The starting design is a 68-residue minibinder that lays two helices against a mostly helical face of its target, a STAS domain-containing protein.

Target: MRASLQVSTQVGPGQAVLRLAGDCDEDTEQSLGESLTKVLAQAPPVLEIDLSGLNFGDSSLLHALLRALRAQESRQGRLVLRGPLSSRVRQLFRQSGTMGVFEDCLEEGGNDGSRRSGTTRSAGGSDVGEVAES

Starting binder: SRTAADLERELDELEEELMRQWREFFRAQRRAGRDDDDDFPSREIRRRLQEALRRFIEKLREYVRARR

Co-folded model of the target and the binder:
Amino acid sequence: MRASLQVSTQVGPGQAVLRLAGDCDEDTEQSLGESLTKVLAQAPPVLEIDLSGLNFGDSSLLHALLRALRAQESRQGRLVLRGPLSSRVRQLFRQSGTMGVFEDCLEEGGNDGSRRSGTTRSAGGSDVGEVAES
Amino acid sequence: SRTAADLERELDELEEELMRQWREFFRAQRRAGRDDDDDFPSREIRRRLQEALRRFIEKLREYVRARR
């Protein structure tokens, strides 16, 4: 197992993107936290966290996503989580109880232009998304 | 301003509590060495995690409303 996390950022006039690739664990927690803090200091109206390159995450990933959610909601910004999620990250969301919350922020570009069934029911219960629009 | 500071402190406490429960859950899962028992520890611990998360989200929503 090679624990290696690559974090890159792109900051534009209406959006910031934080891309994560590899494995997110205790060894990478500080690096991820520092990158996130710098991006949030830019107060982007939209923050996208691209999880599509992430193979593994643990509680440090969950904490970073929670910090991002809290920061964006608090300033009425929007949080987007970019998928598709690896099976291990999806399982992390299931086991941690966060699937409902983070799925409302999740945008997967489907390999087939696929429609996410989550828009049928979960979208109606996404209060976090509505707060982000205010 | 004191009300906003109170809510931010409550959010900090709820965030820390949620982190404690996540770390405890995953630590317990590693000690058990199991992924095969769908009923344990997931039912009770999942409920506690979901409730802790729900409280955090409700408080966050309250905080956002108070700033309007």

The binder's first helix meets the target's Arg70 with acidic side chains, and its Leu62, Leu66 and Ser96 with Trp22. The second helix runs from the target's Ser96 past Val101 to Ser74. All structures and binding changes here are computed predictions, not laboratory measurements.

## Mutant 1

What do p.Asp12Tyr, p.Leu18Trp, p.Arg46Lys and p.Ile57Val do to affinity? They sharply lower predicted affinity, so the starting design stays.

In that design, Asp12 forms a salt bridge with the target's Arg70, while Leu18 and Ile57 rest on its Leu66 and Val101. Lost charge and added bulk could both hurt, but the mutant has no reliable modelled placement to examine.

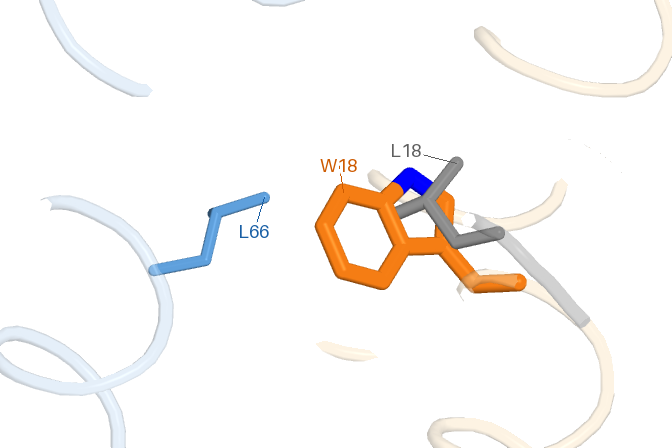
The p.Leu18Trp edit beside target Leu66, with the old side chain gray, the new one orange and target residues blue. Throughout, dashed lines are the polar contacts of just the one model drawn; the text counts only contacts that most of the models share.

## Mutant 2

Are p.Leu53Asp and p.Arg67Glu worth making? Probably not; binding is predicted to fall steeply.

Leu53 covers the target's Thr98 and Val101, but aspartate keeps only Val101, plausibly at the cost of burying a charge. Glu67 loses arginine's hydrogen bond to the target's Ser74 backbone, and the binder shifts.

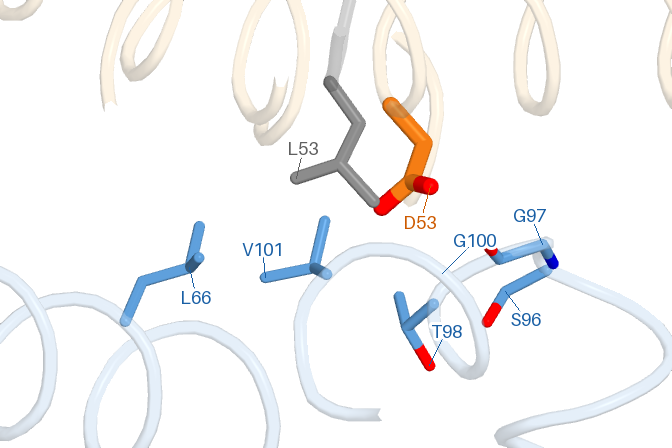
The p.Leu53Asp edit near target Leu66, Thr98 and Val101.

## Mutant 3

Should p.Glu15Thr, p.Trp22Thr, p.Leu53Phe and p.Tyr63Ser keep, gain or lose binding? They are predicted to lose binding.

Thr22 touches only the target's Ser59, giving up tryptophan's contacts with Leu62, Leu66, Ser96 and Thr98. Thr15 cannot form the salt bridge to target Arg70, and Ser63 leaves target Ser74. Phe53 reaches more surface, apparently without compensating.

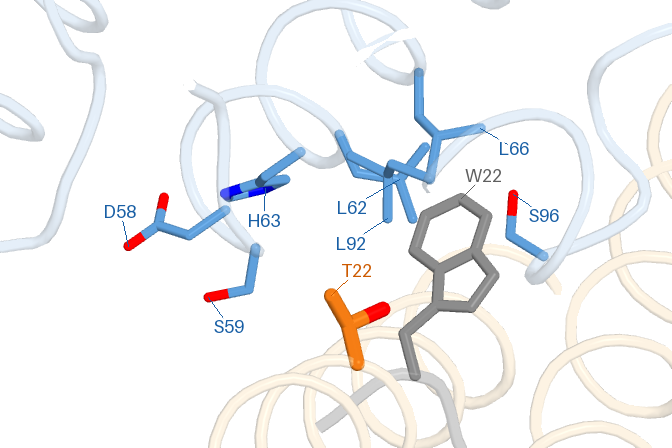
The p.Trp22Thr edit near target Ser59, Leu62, Leu66 and Ser96.

## Mutant 4

Is there any binding benefit from p.Leu11Tyr, p.Gln29Val, p.Ile57Leu and p.Leu60Tyr? None; the set is a predicted liability.

Tyr60 trades the target's Arg70 for Leu69, while Leu57 only grazes the Val101 that isoleucine packs against. The binder's Leu53 also loses Val101, suggesting a poorer fit along the second helix. Contacts at binder positions 11 and 29 hardly change.

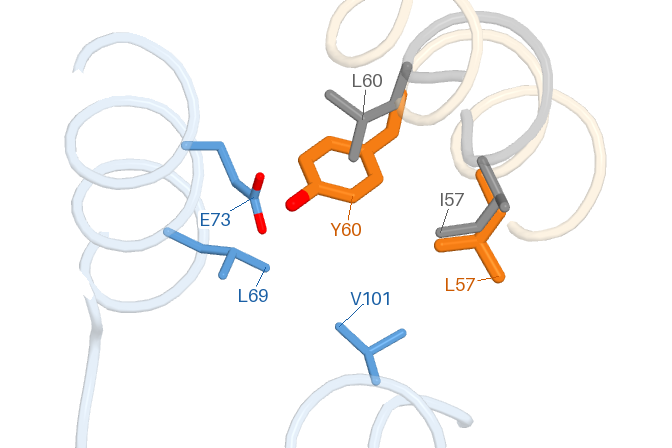
The p.Leu60Tyr and p.Ile57Leu edits near target Leu69, Glu73 and Val101, with the old binder overlaid on the new pose.

## Mutant 5

How do p.Asp12Glu, p.Arg46Asn, p.Leu60Lys and p.Arg61Ile affect affinity? Predicted affinity drops far below that of the best design so far.

Glu12 keeps its charge but loses the salt bridge to the target's Arg70. Lys60 gains one with target Glu73, yet stops packing on Arg70, and the binder's Leu18 and Leu53 lose their hydrophobic partners. The new ion pair seems a poor exchange.

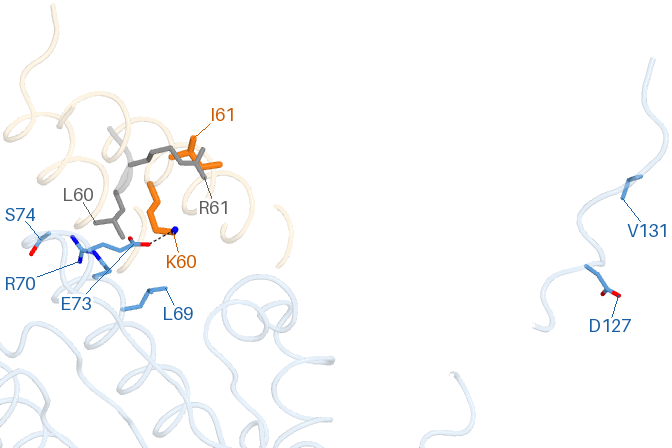
The p.Leu60Lys and p.Arg61Ile edits near target Leu69, Arg70 and Glu73.

## Mutant 6

Is it worth introducing p.Glu15Tyr and p.Leu49Phe? Probably not, as weaker binding is expected.

Tyr15 merely brushes the target's Leu66 and Arg70, where glutamate provides packing and a salt bridge. Phe49 adds contact with target Leu62, but the binder shifts and its Trp22 loses Leu66 and Thr98. The new rings may displace an already snug arrangement.

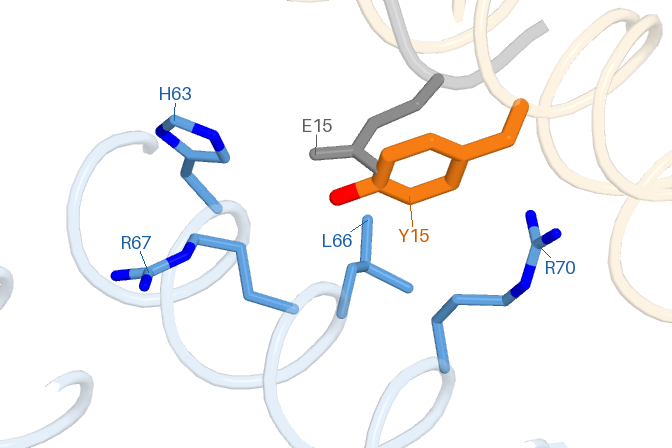
The p.Glu15Tyr edit near target His63, Leu66, Arg67 and Arg70.

## Mutant 7

With p.Gln29Thr and p.Phe56Leu, is binding kept, gained or lost? A loss is predicted.

Phe56 spans the target's Leu66 and Arg70, whereas the smaller leucine reaches only Leu66, which the binder's Leu18 now leaves. Thr29 gives up just a faint touch on target Gln95, so the missing ring is the likelier cause.

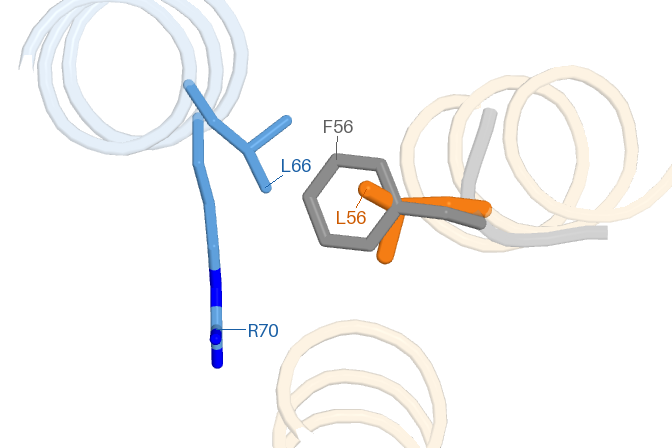
The p.Phe56Leu edit beside target Leu66 and Arg70.

## Mutant 8

Does binding benefit from p.Trp22Phe and p.Arg67Lys? Yes, a benefit is predicted, and this mutant becomes the best design so far.

Phe22 keeps the target's Leu62, Leu66 and Thr98, though it lacks tryptophan's hydrogen bond to the Ser96 backbone. Lys67 preserves the bond to target Ser74, and the binder's Val64 gains target Glu73. These contacts do not clearly explain the gain.

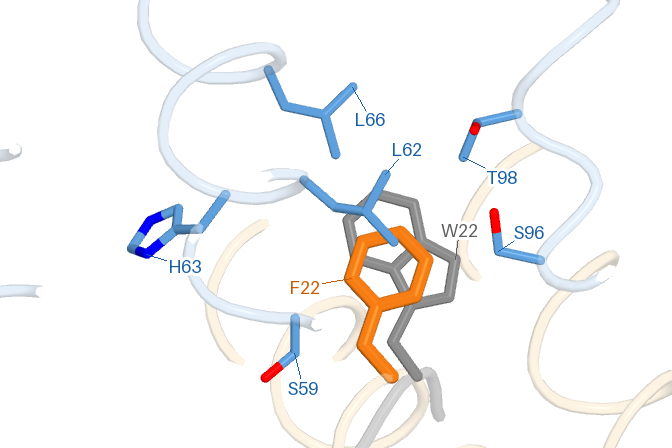
The p.Trp22Phe edit among target Leu62, Leu66, Ser96 and Thr98.

## Mutant 9

What happens to affinity with p.Met19Arg and p.Phe22Trp? Nothing meaningful; predicted affinity holds steady, and neither edit is kept.

Trp22 restores the hydrogen bond to the target's Ser96 backbone, while Arg19 keeps methionine's contact with target His63 but loses Ser59. Either ring seems acceptable at binder position 22.

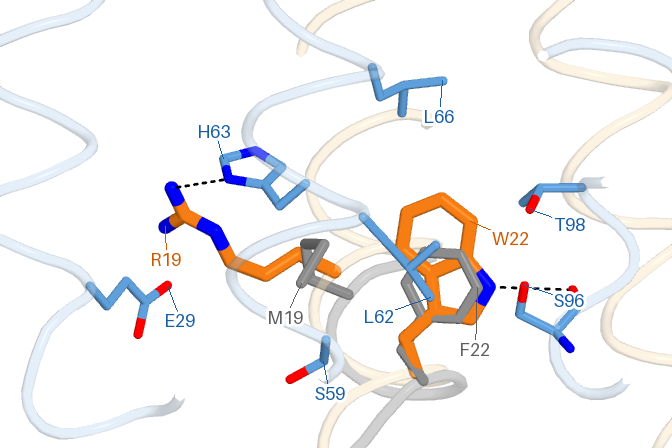
The p.Phe22Trp and p.Met19Arg edits near target Ser59, Leu62, His63 and Ser96.

## Mutant 10

Would p.Glu8Val and p.Leu11Pro be worthwhile? Probably not; a large fall in binding is predicted.

Both positions loosen their hold on the target's Arg70: the backbone hydrogen bond at 8 disappears, and Pro11 only skims it. Proline lacks the amide hydrogen a helix needs, so it may also distort the first helix.

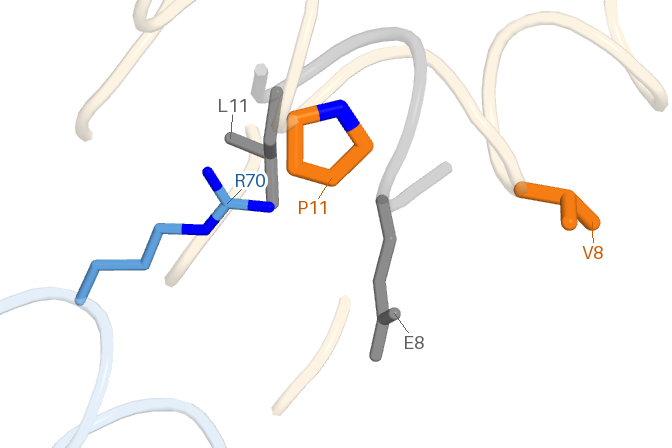
The p.Leu11Pro and p.Glu8Val edits beside target Arg70.

## Mutant 11

Will a mutant with p.Asp12Trp and p.Ile57His keep, gain or lose binding? It is expected to lose a great deal.

Trp12 lies against the target's Arg70 but cannot pair with its charge, and the binder's Phe56 loses that arginine. His57 still meets target Val101, though a polar ring probably suits it less than isoleucine does.

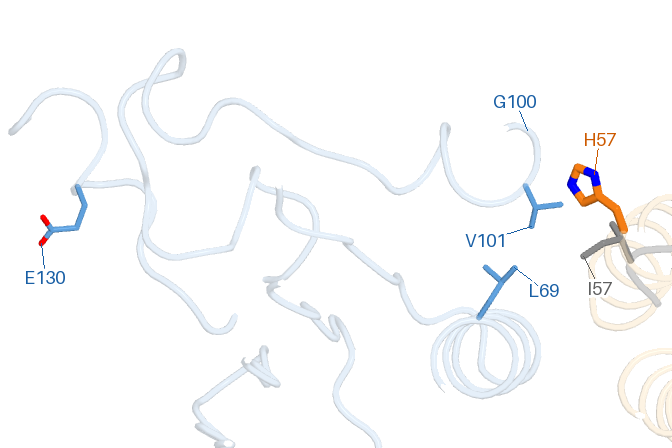
The p.Ile57His edit near target Leu69, Gly100 and Val101.

## Mutant 12

Is there anything to gain from p.Met19Gly and p.Phe26Asp? Neither benefit nor harm is predicted, so the best design so far stands.

Asp26 exchanges packing on the target's Leu62 and Leu92 for hydrogen bonds to the side chain and backbone of Ser59, close to the like-charged Asp58. Gly19 nearly loses target His63, and glycine tends to weaken helices. Gains and costs may cancel.

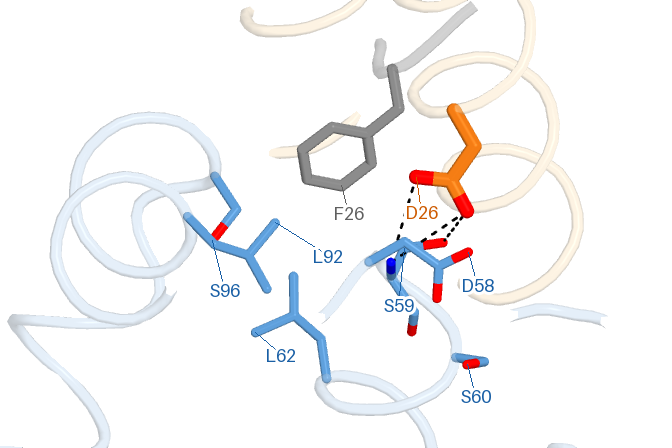
The p.Phe26Asp edit near target Asp58, Ser59, Leu62 and Leu92.

## Mutant 13

What do p.Phe22Tyr and p.Leu60Ile do to affinity? Predicted affinity is about unchanged, and the edits are dropped.

Tyr22 hydrogen-bonds to the target's Ser96 backbone but leaves Leu66 and Thr98. Ile60 packs on target Arg70 and Glu73 as leucine does, suggesting that a similarly sized aliphatic side chain suffices.

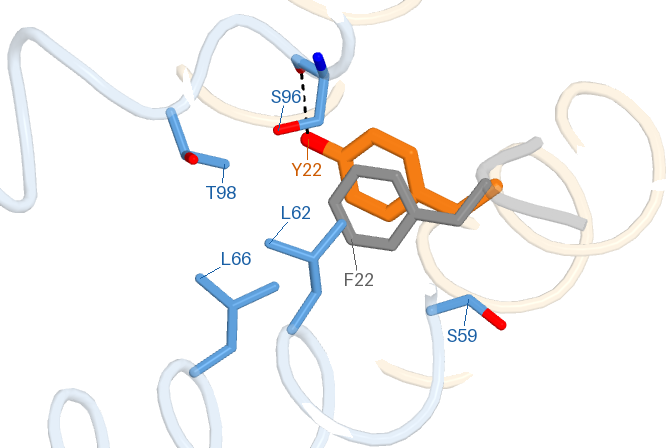
The p.Phe22Tyr edit near target Leu62, Leu66, Ser96 and Thr98.

## Mutant 14

Are p.Pro41Val and p.Leu49Ile worth a try? Probably, yes. A gain in binding is predicted, and both join the best design so far.

Ile49 rests on the target's Ser96 just as leucine does, and position 41 has no lasting target contact either way. Elsewhere, binder Arg46 gains target Gln95, and binder Phe22 trades Leu66 for His63. The effect may be indirect, through how the helices settle.

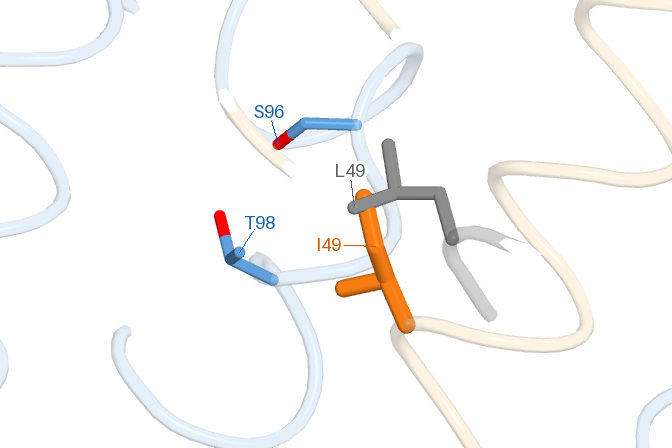
The p.Leu49Ile edit beside target Ser96 and Thr98.

## Mutant 15

Do p.Leu11Asp, p.Arg23His, p.Arg46Tyr and p.Arg47His keep, gain or lose binding? They are predicted to lose it heavily.

Arg46 hydrogen-bonds to the target's Gln95 backbone and lies along Gln95, Ser96 and Gly97; tyrosine retains only Gly97. His23 loses the salt bridge to target Glu29, while Asp11 packs against target Arg70 without forming one. Several losses probably add up.

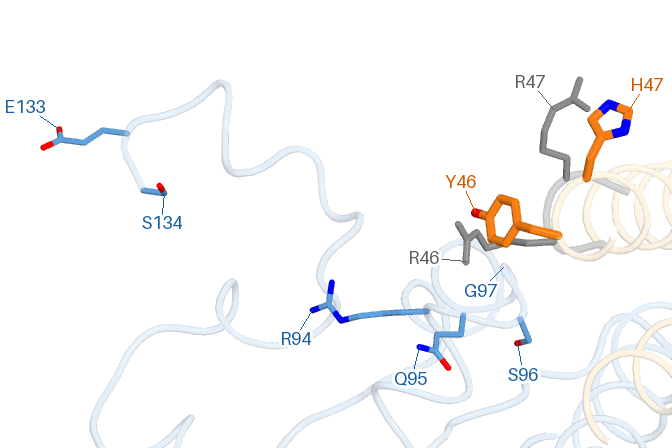
The p.Arg46Tyr and p.Arg47His edits near target Gln95, Ser96 and Gly97.

## Mutant 16

Do p.Asp12Ser and p.Arg23Lys offer any binding benefit? No benefit and no harm are expected, so neither is carried forward.

Ser12 replaces the salt bridge to the target's Arg70 with a hydrogen bond, and Lys23 lets go of target Glu29. Neither ion pair looks essential, and a short polar side chain may be enough at binder position 12.

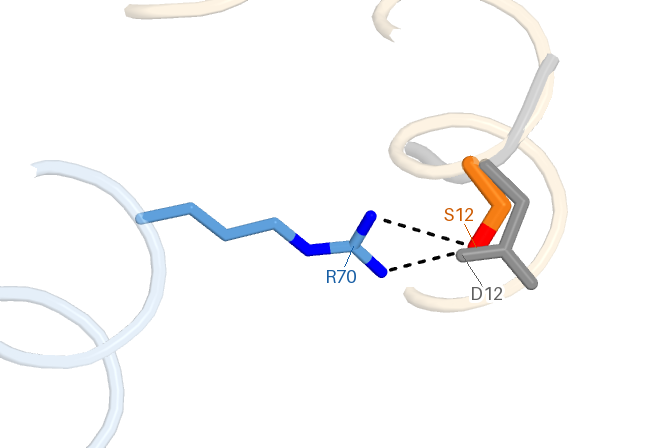
The p.Asp12Ser edit beside target Arg70.

## Mutant 17

How does affinity respond to p.Arg2Lys, p.Met19Ala, p.Phe26Asp and p.Arg68Gln? Predicted affinity rises, making this mutant the best design so far.

Asp26 again hydrogen-bonds to the target's Ser59, and the binder's Phe25 takes over packing on target Leu92. Unlike glycine, Ala19 favors a helix and stays against target His63. Lys2 makes no steady contact, and Gln68 only brushes target Gln76. Alanine may explain the contrast with mutant 12, but other residues differ too.

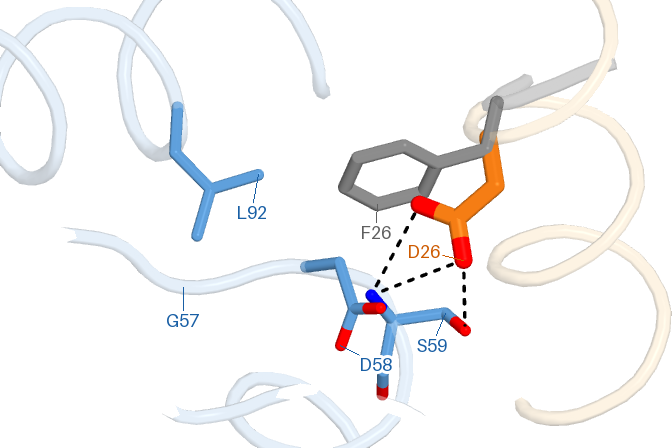
The p.Phe26Asp edit near target Asp58, Ser59 and Leu92.

## Mutant 18

Is it worth combining p.Phe25Lys, p.Asp26Phe, p.Leu53Phe and p.Phe56Tyr? Probably not; binding is predicted to fall, and the edits are discarded.

Lys25 abandons the target's Leu92, Gln95 and Ser96. Phe26 covers them instead, but lacks aspartate's side-chain hydrogen bonding to Ser59. Phe53 spreads onto target Leu66, Tyr56 loses target Arg70, and the binder shifts, perhaps to accommodate the added bulk.

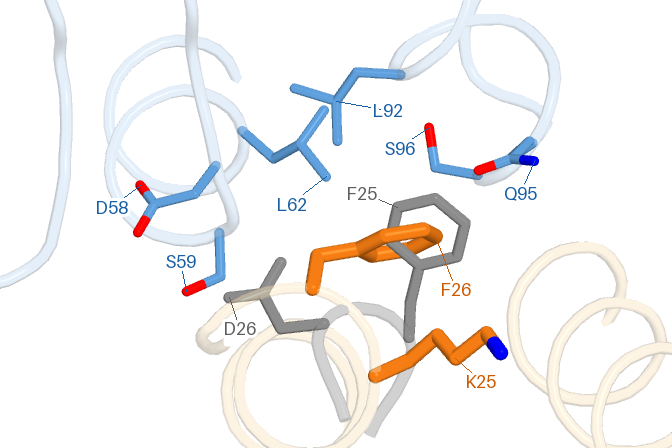
The p.Asp26Phe and p.Phe25Lys edits near target Ser59, Leu92, Gln95 and Ser96.

## What the target wants

The best design overall is mutant 17, which also carries the edits of mutants 8 and 14. It has a confidently modelled interface and is predicted to bind far better than the start.

Final binder: SKTAADLERELDELEEELARQFREFDRAQRRAGRDDDDDFVSREIRRRIQEALRRFIEKLREYVRAKQ

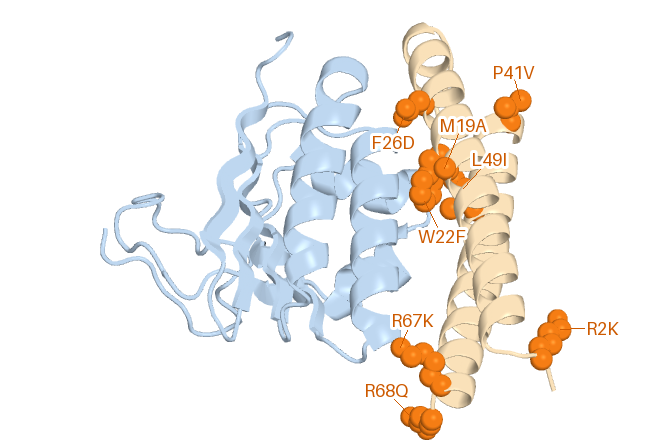
The whole final complex, with the target pale blue, the binder pale orange and side chains that differ from the start as orange spheres.

Because edits always come in groups, preferences at single positions are inferences. The predictions favor a hydrophobic center: an aromatic ring at binder position 22 near the target's Leu62, Phe25 over its Leu92, and Leu18 and Phe56 on its Leu66. Along the second helix they favor branched aliphatic side chains, with Ile49 on the target's Ser96, Leu53 and Ile57 on its Val101, and leucine or isoleucine at 60 against its Arg70 and Glu73.

Polar contacts frame this center. The target's Arg70 is best served by Glu15 and a short aspartate or serine at binder position 12. Arg46 and a basic residue at 67 bond to the target's backbone at Gln95 and Ser74, while Asp26, accompanied by Ala19, bonds to its Ser59.

The predictions argue against charge at binder positions 53 and 60, proline at 11, a small side chain at 22, and new rings at 12, 15, 49, 53, 57 or 60. On this surface, preserving the fit of both helices appears to matter more than adding bulk.